The phage head closure protein from Sphingomonas poses a problem of mixed chemistry. At the site considered here, aliphatic side chains on β-strands lie among charged groups and exposed loop backbone, so a binder must cover nonpolar surface while compensating the polar groups from which it displaces water.

Target sequence: MKRGKGLSSRLNNEIEIVRKVETDTGTGGSTESWQVLAKVPAEVICLSGREVLTEKVLQGIRVYRITIRHRTDVSEECQVRYGDEDLNIRAALDPKGQREETVILADTDGALPTR

Starting nanobody (VHH) sequence: QVQLVESGGGLVQAGDSLRLSCAASGRTSNILAMAWFRQAPGKEREFVAAIFMHINRTYYADSVRGRFTISKDNAKNTVNLRMNSLKSEDTAIYYCAAEDITGSPDTYDPNEYDYWGQGTQVTVSS

Predicted starting complex, target first:
Amino acid sequence: MKRGKGLSSRLNNEIEIVRKVETDTGTGGSTESWQVLAKVPAEVICLSGREVLTEKVLQGIRVYRITIRHRTDVSEECQVRYGDEDLNIRAALDPKGQREETVILADTDGALPTR
Amino acid sequence: QVQLVESGGGLVQAGDSLRLSCAASGRTSNILAMAWFRQAPGKEREFVAAIFMHINRTYYADSVRGRFTISKDNAKNTVNLRMNSLKSEDTAIYYCAAEDITGSPDTYDPNEYDYWGQGTQVTVSS
């Protein structure tokens, strides 16, 4: 399957990028919450091939490649929200080195609820 | 950018085991998946196994499932294929291939792989 021609024409979905924030309660404990870094247009492609889909569907794990306009503040410490799904980020790369796009590999495996 | 070099092929007897390795160099962080394909004389190149480089997922052709194991070793740039219970039907040239992170999600199609090694011969005699 070929990717579309232009980046803007491929960004037909929307995601949120979130990060964990820990706040000291002042009583000897801390609380964790999720801060939204950005809500951005995205291309969202399921990477489950025929064999992968069968195995991953049976295990309940979904794998995505997500493309957004270039950013430097996305890392494996963040999660992605896509619809009702929370996703762990496994890689965030600038594949051409041209600061045009950021490609994110993410999956549901072990993702924490962010809402 | 990516070069692939296979090693580990040879002549073995049916029932034996063999381990193939594929070393990648260059811009290896951009590799989505690495795979093994094979081609026997007079046949089309066929998918054997694939592994994603950034997520923990592997895929196998039905003909090798349970006998072959694909893995990436402690060095991120090397992928191995352990072949157990070899049969004469496994005789082929085995090719390592790699797909760019921006490529197609179809891991079975050789036309979706951007980089290829020279191949290593595996011959299984009975």

All structures and changes in binding described here are computed, and none is confirmed by measurement. Numbering runs sequentially along each chain, without an antibody scheme. Substitutions are always in the binder, and each mutant is compared with the parent sequence, the best design up to that point.

## Mutant 1

The predicted grip of the N30M + G103Y + Y108R variant on the target loosens sharply. In the parent sequence, binder Asn30 contacts target Pro95, the Gly103 backbone hydrogen-bonds to target Arg65, and Tyr108 rests against target Arg50. The mutant cannot be placed reliably, so its contacts offer no explanation. The starting sequence is retained.

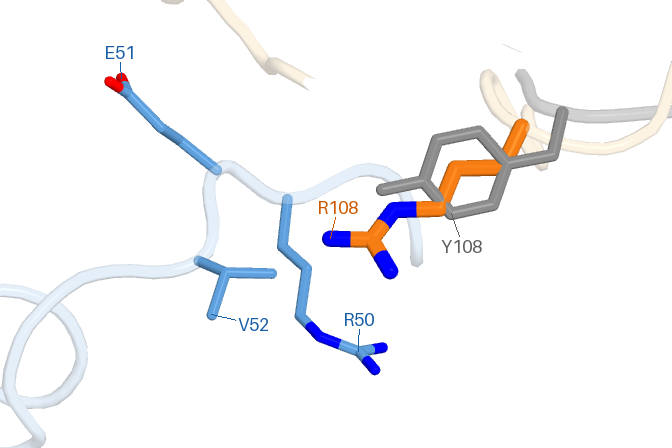
Y108R beside target Arg50, Glu51 and Val52, with the old side chain gray, the new one orange and target residues blue. Here and below, any dashes link polar atoms that lie close in one sampled model; the text counts only contacts that most of the models share.

## Mutant 2

Predicted binding with I101Q + G103Y worsens greatly, and the mutant is discarded. Binder Ile101 originally lies against target Leu93 and Leu105, an unpromising setting for a polar amide. Again no dependable binding geometry emerges. The shared G103Y substitution suggests that a bulky ring disrupts the loop's approach to target Arg65, although neither mutant isolates it.

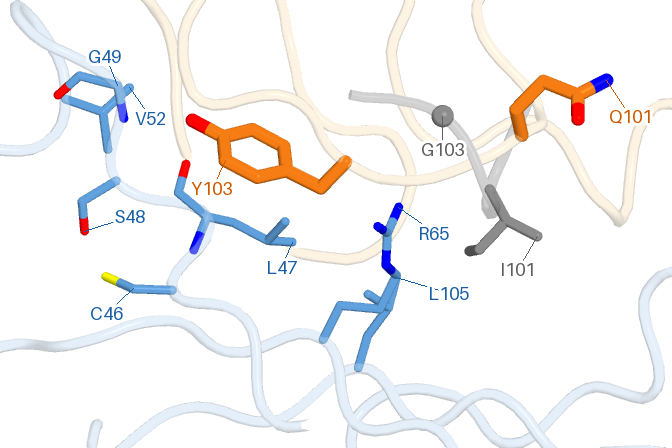
I101Q + G103Y superimposed on the parent's pose, near target Leu47, Arg65 and Leu105.

## Mutant 3

Compared with the parent sequence, S104K + Y108F produces equivalent computed binding and is not adopted. Neither serine nor lysine at binder position 104 makes a lasting contact. Phe108 lies against target Arg50 as tyrosine does, suggesting that the ring suffices in this pose.

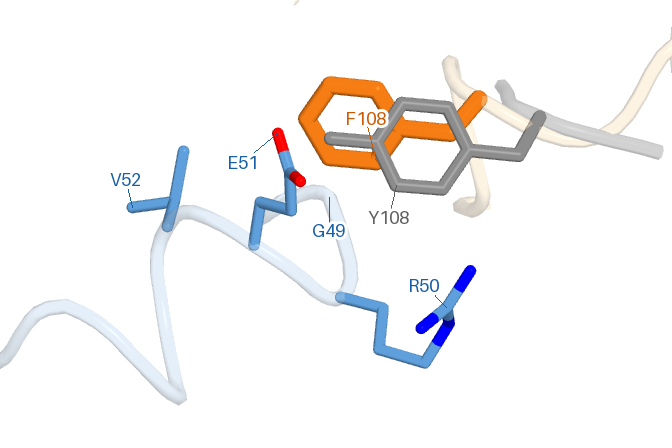
Y108F beside target Gly49, Arg50, Glu51 and Val52.

## Mutant 4

The modelled grip of the F52Y + T58A + S104A variant neither tightens nor loosens, and the parent sequence stands. Binder Tyr52 preserves the phenylalanine's contact with target Leu47. Position 58 trades a glancing contact with target Glu55 for one with Val52, while binder Ala104 only brushes target Met1.

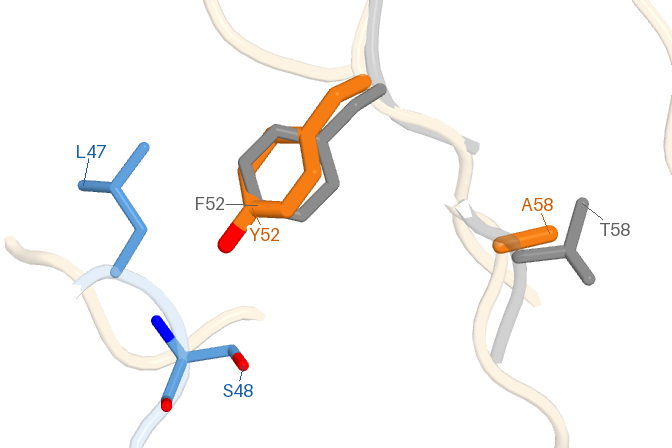
F52Y + T58A, with target Leu47 and Ser48.

## Mutant 5

Binding with N30D + H54Y + I101V is predicted to improve, and this mutant becomes the parent sequence. Binder Asp30 stays against target Pro95, while the hydrogen bond moves from that residue's backbone to that of target Lys96. Tyr54 adds target Leu93 to the histidine's partners, Ala91 and Leu105, plausibly because its larger ring covers more nonpolar surface. Binder Val101 keeps the backbone bond to target Arg65 and the contact with Leu93, but exchanges Leu105 for Pro95.

Elsewhere, binder Arg27 meets target Lys96, and binder Arg57 and Tyr59 form a salt bridge and a hydrogen bond, respectively, with target Glu51. No single substitution can be credited.

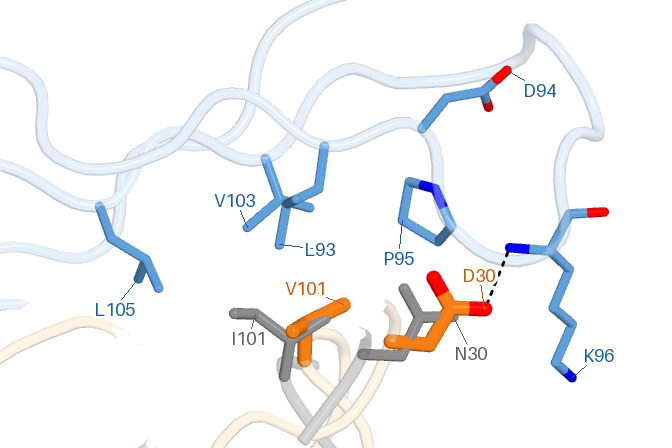
I101V and N30D among target Leu93, Pro95, Lys96 and Leu105.

## Mutant 6

F52L + E112D produces tighter predicted binding than the parent sequence and is carried forward. Whereas binder Phe52 presses on target Leu47, leucine only grazes it and target Val63. Position 112 scarcely reaches target Met1 in either form.

Binder Ile55 gains target Ala106, Tyr108 settles against target Arg50, and Tyr59 moves its hydrogen bond from target Glu51 to the Leu47 backbone. Binder Arg57 loses its salt bridge, and Pro105 leaves target Leu47. The smaller side chain may let its neighbours reseat, though its effect is not isolated.

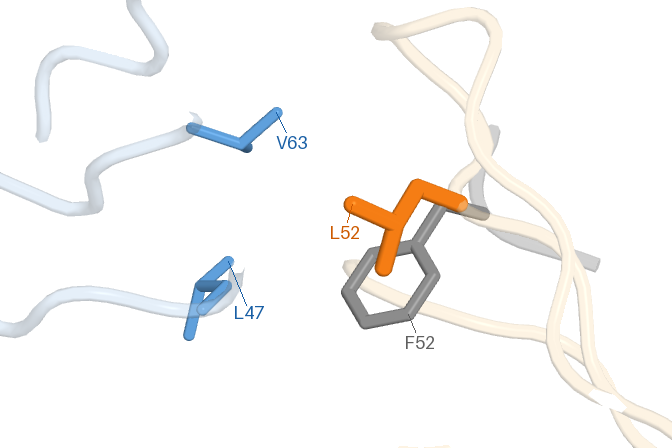
F52L beside target Leu47 and Val63.

## Mutant 7

The computed grip of the Y54H + V101I variant is essentially unchanged, so Tyr54 and Val101 stay. Binder His54 reaches the same partners as tyrosine. Ile101 adds contacts with target Val103 and Leu105, perhaps offset by the loss of a backbone hydrogen bond from binder Thr102 to target Arg3. Tolerance of this double reversion hints that N30D matters in mutant 5, although the background now differs.

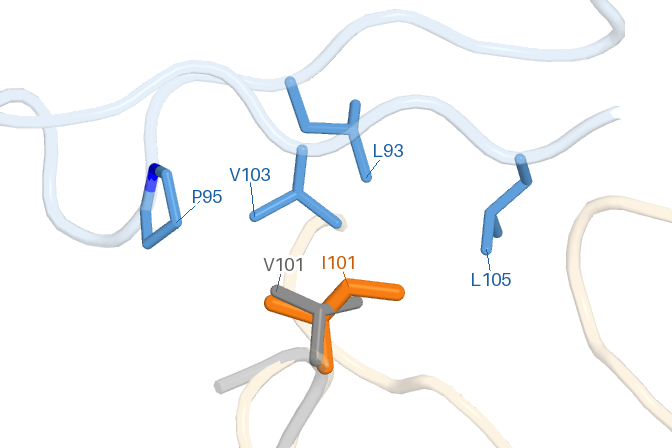
V101I among target Leu93, Pro95, Val103 and Leu105.

## Mutant 8

Modelled binding with R27Q + D30L worsens, and the parent sequence is kept. Binder Gln27 lacks the arginine's contact with target Lys96. Leu30 still touches target Pro95, but its hydrocarbon side chain cannot reproduce the aspartate's hydrogen bond to the Lys96 backbone. The pose shifts, suggesting that these links help anchor CDR1.

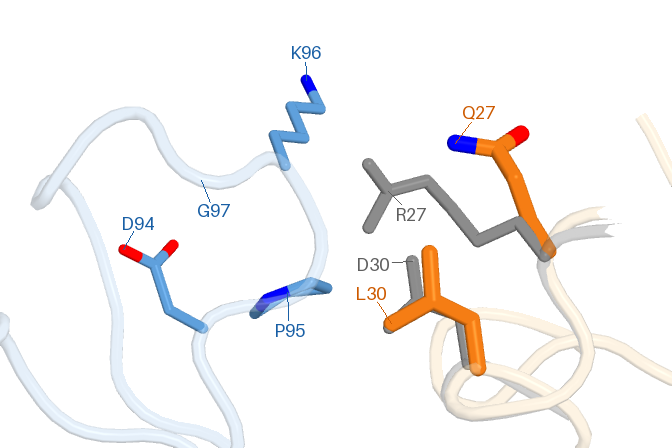
D30L and R27Q beside the target loop from Asp94 to Gly97.

## Mutant 9

Relative to the parent sequence, I55V + T102S produces looser predicted binding and is dropped. Each substitution removes a carbon. Binder Val55 retains target Val63, Arg90 and Leu105 but loses Ala106. Binder Ser102 only skims target Arg65 and Pro95, whereas threonine sits against that proline and bonds through its backbone to target Arg3. Closer contact between binder Leu52 and target Leu47 apparently does not compensate.

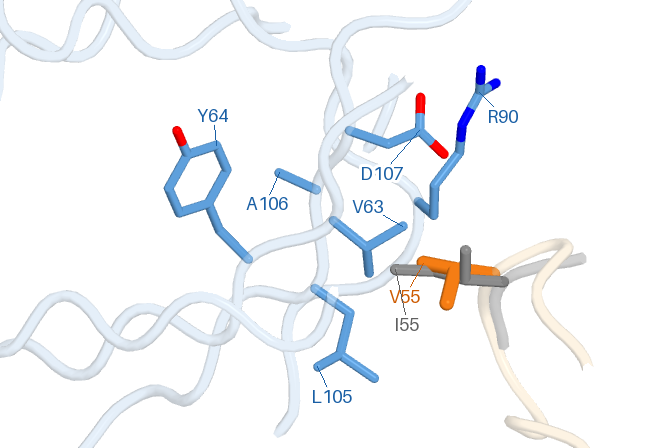
I55V among target Val63, Arg90, Leu105 and Ala106.

## Mutant 10

The grip of the D30P + P105L + Y108R variant is expected to loosen, leaving the parent sequence in place. Binder Pro30 touches target Leu93 and Pro95 but forfeits the Lys96 hydrogen bond. Binder Leu105 loses the proline's contact with target Ile45 and its backbone bond to Arg50. Binder Arg27, Ile55 and Arg57 also release target Lys96, Ala106 and Ile61, respectively.

Binder Arg108 replaces packing against target Arg50 with a salt bridge to Glu51, and binder Asp114 pairs with target Lys2. These ion pairs seem insufficient to repay the losses.

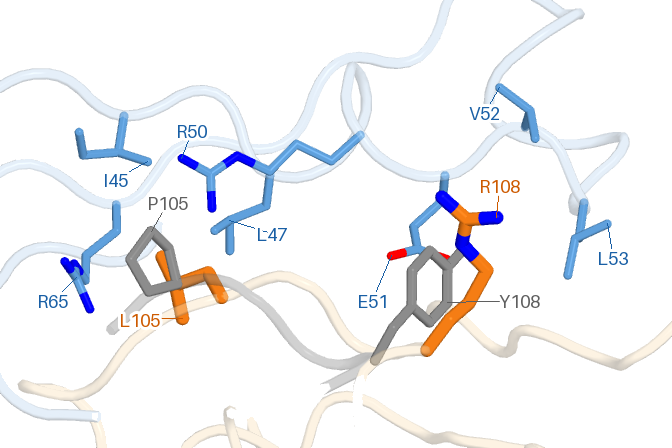
Y108R and P105L, with target Ile45, Leu47, Arg50 and Glu51.

## Mutant 11

Computed binding with S104G + P110E improves, and both substitutions enter the parent sequence. The contacts do not explain why: binder position 104 exchanges a faint contact with target Met1 for faint ones with Lys2 and Arg65, and position 110 has no stable partner before or after. Glycine may ease the CDR3 conformation, or glutamate may complement the target's basic residues at a distance.

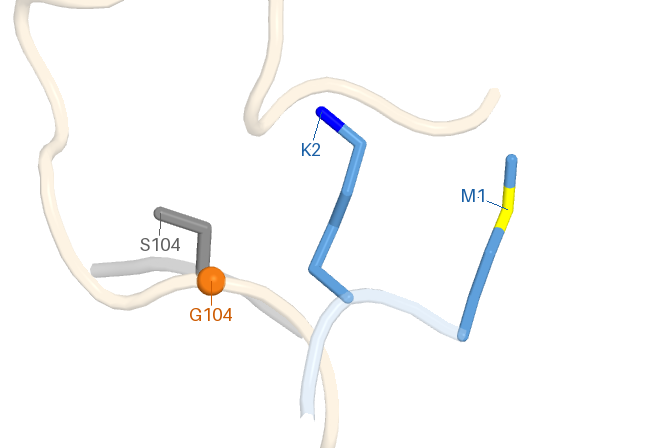
S104G near target Met1 and Lys2.

## Mutant 12

T107P + Y108E produces predicted binding equivalent to that of the parent sequence, which is retained. Position 107 has no steady partner in either form. Binder Tyr108 by now lies along target Gly49, Arg50 and Glu51, hydrogen-bonding to the Arg50 backbone and to Glu51. Glutamate replaces this network with a salt bridge to target Arg50. The binder's own Arg65 also pairs with target Glu51, and Thr102 leans on target Arg3, so gains and losses may balance.

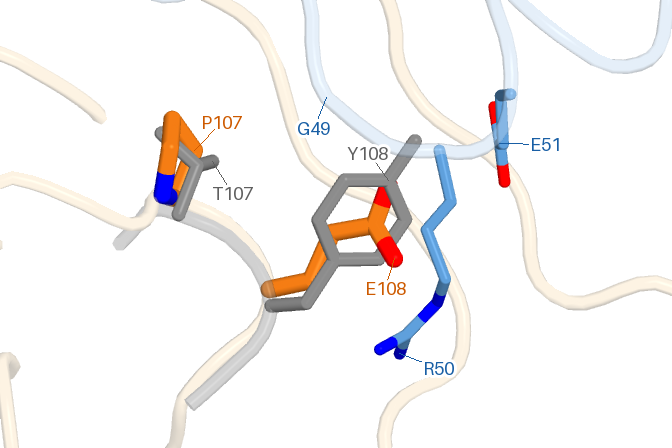
Y108E and T107P beside target Gly49, Arg50 and Glu51.

## Mutant 13

The modelled grip of the M34V + E99L + Y108E variant neither tightens nor loosens, and nothing is carried forward. Binder positions 34 and 99 make no persistent contact before or after substitution. Glu108 again pairs with target Arg50, supporting the inference that a complementary charge can stand in for the tyrosine's network.

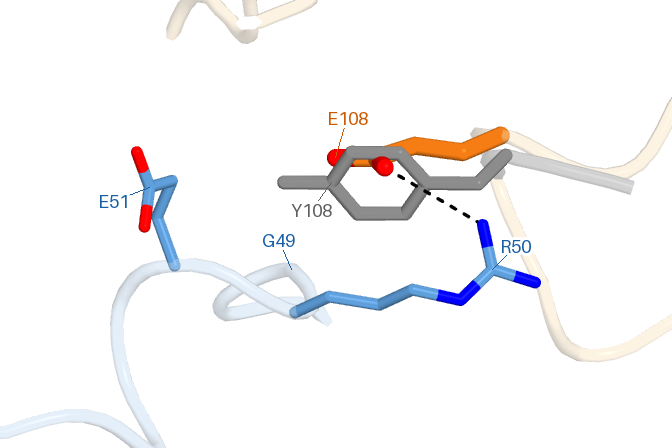
Y108E with target Gly49, Arg50 and Glu51.

## Mutant 14

Predicted binding with L32I + Y59D + P105R worsens, and the mutant is set aside. Binder Ile32 keeps target Leu105 but loses Leu47. Binder Asp59 remains against target Gly49 and trades the hydrogen bond to the Leu47 backbone for bonds to the Arg50 and Glu51 backbone, bringing its negative charge near that glutamate's.

Binder Arg105 keeps target Ile45 and adds a main-chain bond with Ser48. Binder Thr102 and Gly104 gain contacts with target Arg3 and Arg65, respectively, while Ile55 loses target Ala106. Repulsion and lost nonpolar contact plausibly outweigh the new bonds.

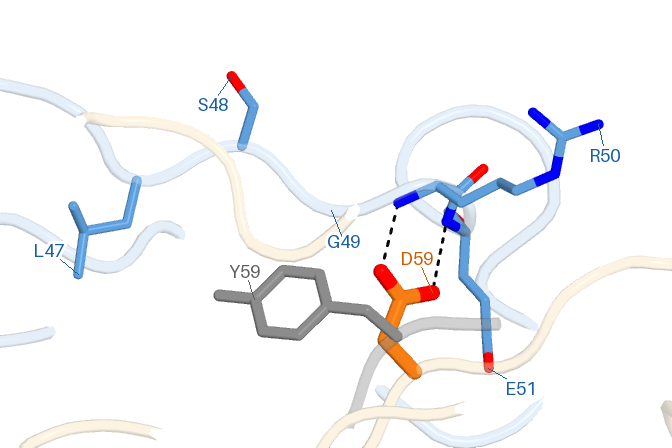
Y59D beside the target segment from Leu47 to Glu51.

## Mutant 15

R27W + R57V produces looser computed binding than the parent sequence and is not kept. Despite its size, binder Trp27 fails to maintain the arginine's contact with target Lys96. Binder Val57 touches target Lys56 but cannot supply the arginine's hydrogen bond to the target Ile61 backbone. A new salt bridge between binder Asp100 and target Lys96 appears not to make up the difference.

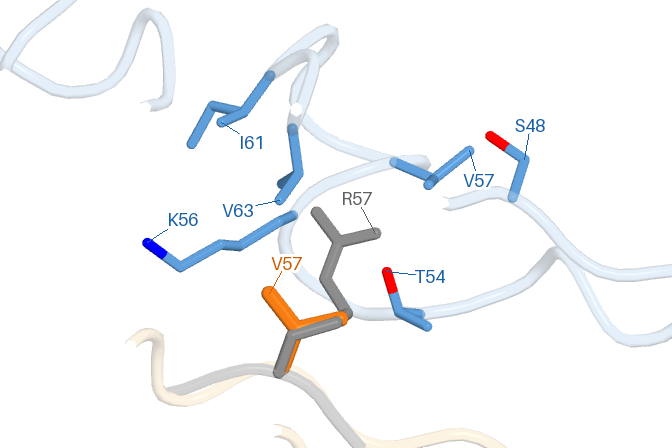
R57V near target Lys56, Val57, Ile61 and Val63.

## What the target favors

The best design overall is mutant 11, which carries N30D + F52L + H54Y + I101V + S104G + P110E + E112D. It is predicted to bind far better than the starting nanobody, with a confidently modelled interface.

Final sequence: QVQLVESGGGLVQAGDSLRLSCAASGRTSDILAMAWFRQAPGKEREFVAAILMYINRTYYADSVRGRFTISKDNAKNTVNLRMNSLKSEDTAIYYCAAEDVTGGPDTYDENDYDYWGQGTQVTVSS

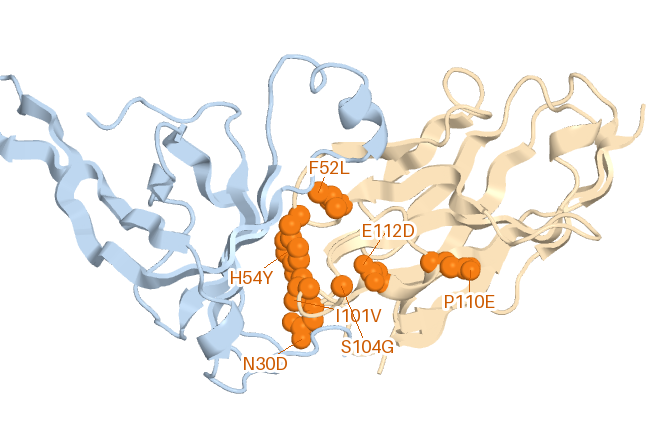
The final complex, with the target pale blue, the binder pale orange and side chains that differ from the start as orange spheres.

The predictions favor a nonpolar center on the target strands. Binder Leu32, Tyr54 and Ile55 converge on target Leu105, with isoleucine reaching target Ala106 where valine does not, while Val101 covers target Leu93 and Pro95. Histidine at 54 and isoleucine at 101 are tolerated together, and position 52 need not be aromatic.

Around this center, they favor polar anchors. Binder Arg27 and Asp30 hold the target loop at Lys96, Arg57 and Tyr59 bond to target backbone at Ile61 and Leu47, and the backbone of binder Val101, Thr102 and Gly103 engages target Arg65 and Arg3. Target Arg50 pairs with binder Asp106 and accepts an aromatic ring or a glutamate at position 108.

Because substitutions come in groups, the cautions remain inferences. The predictions disfavor bulk at binder position 103, nonpolar residues at 30, replacement of the arginines at 27 and 57, shortening at 55 and 102, arginine at 108, loss of proline at 105, and an acid at 59 beside target Glu51. Added salt bridges are not expected to rescue a design that gives up both close packing and backbone anchors.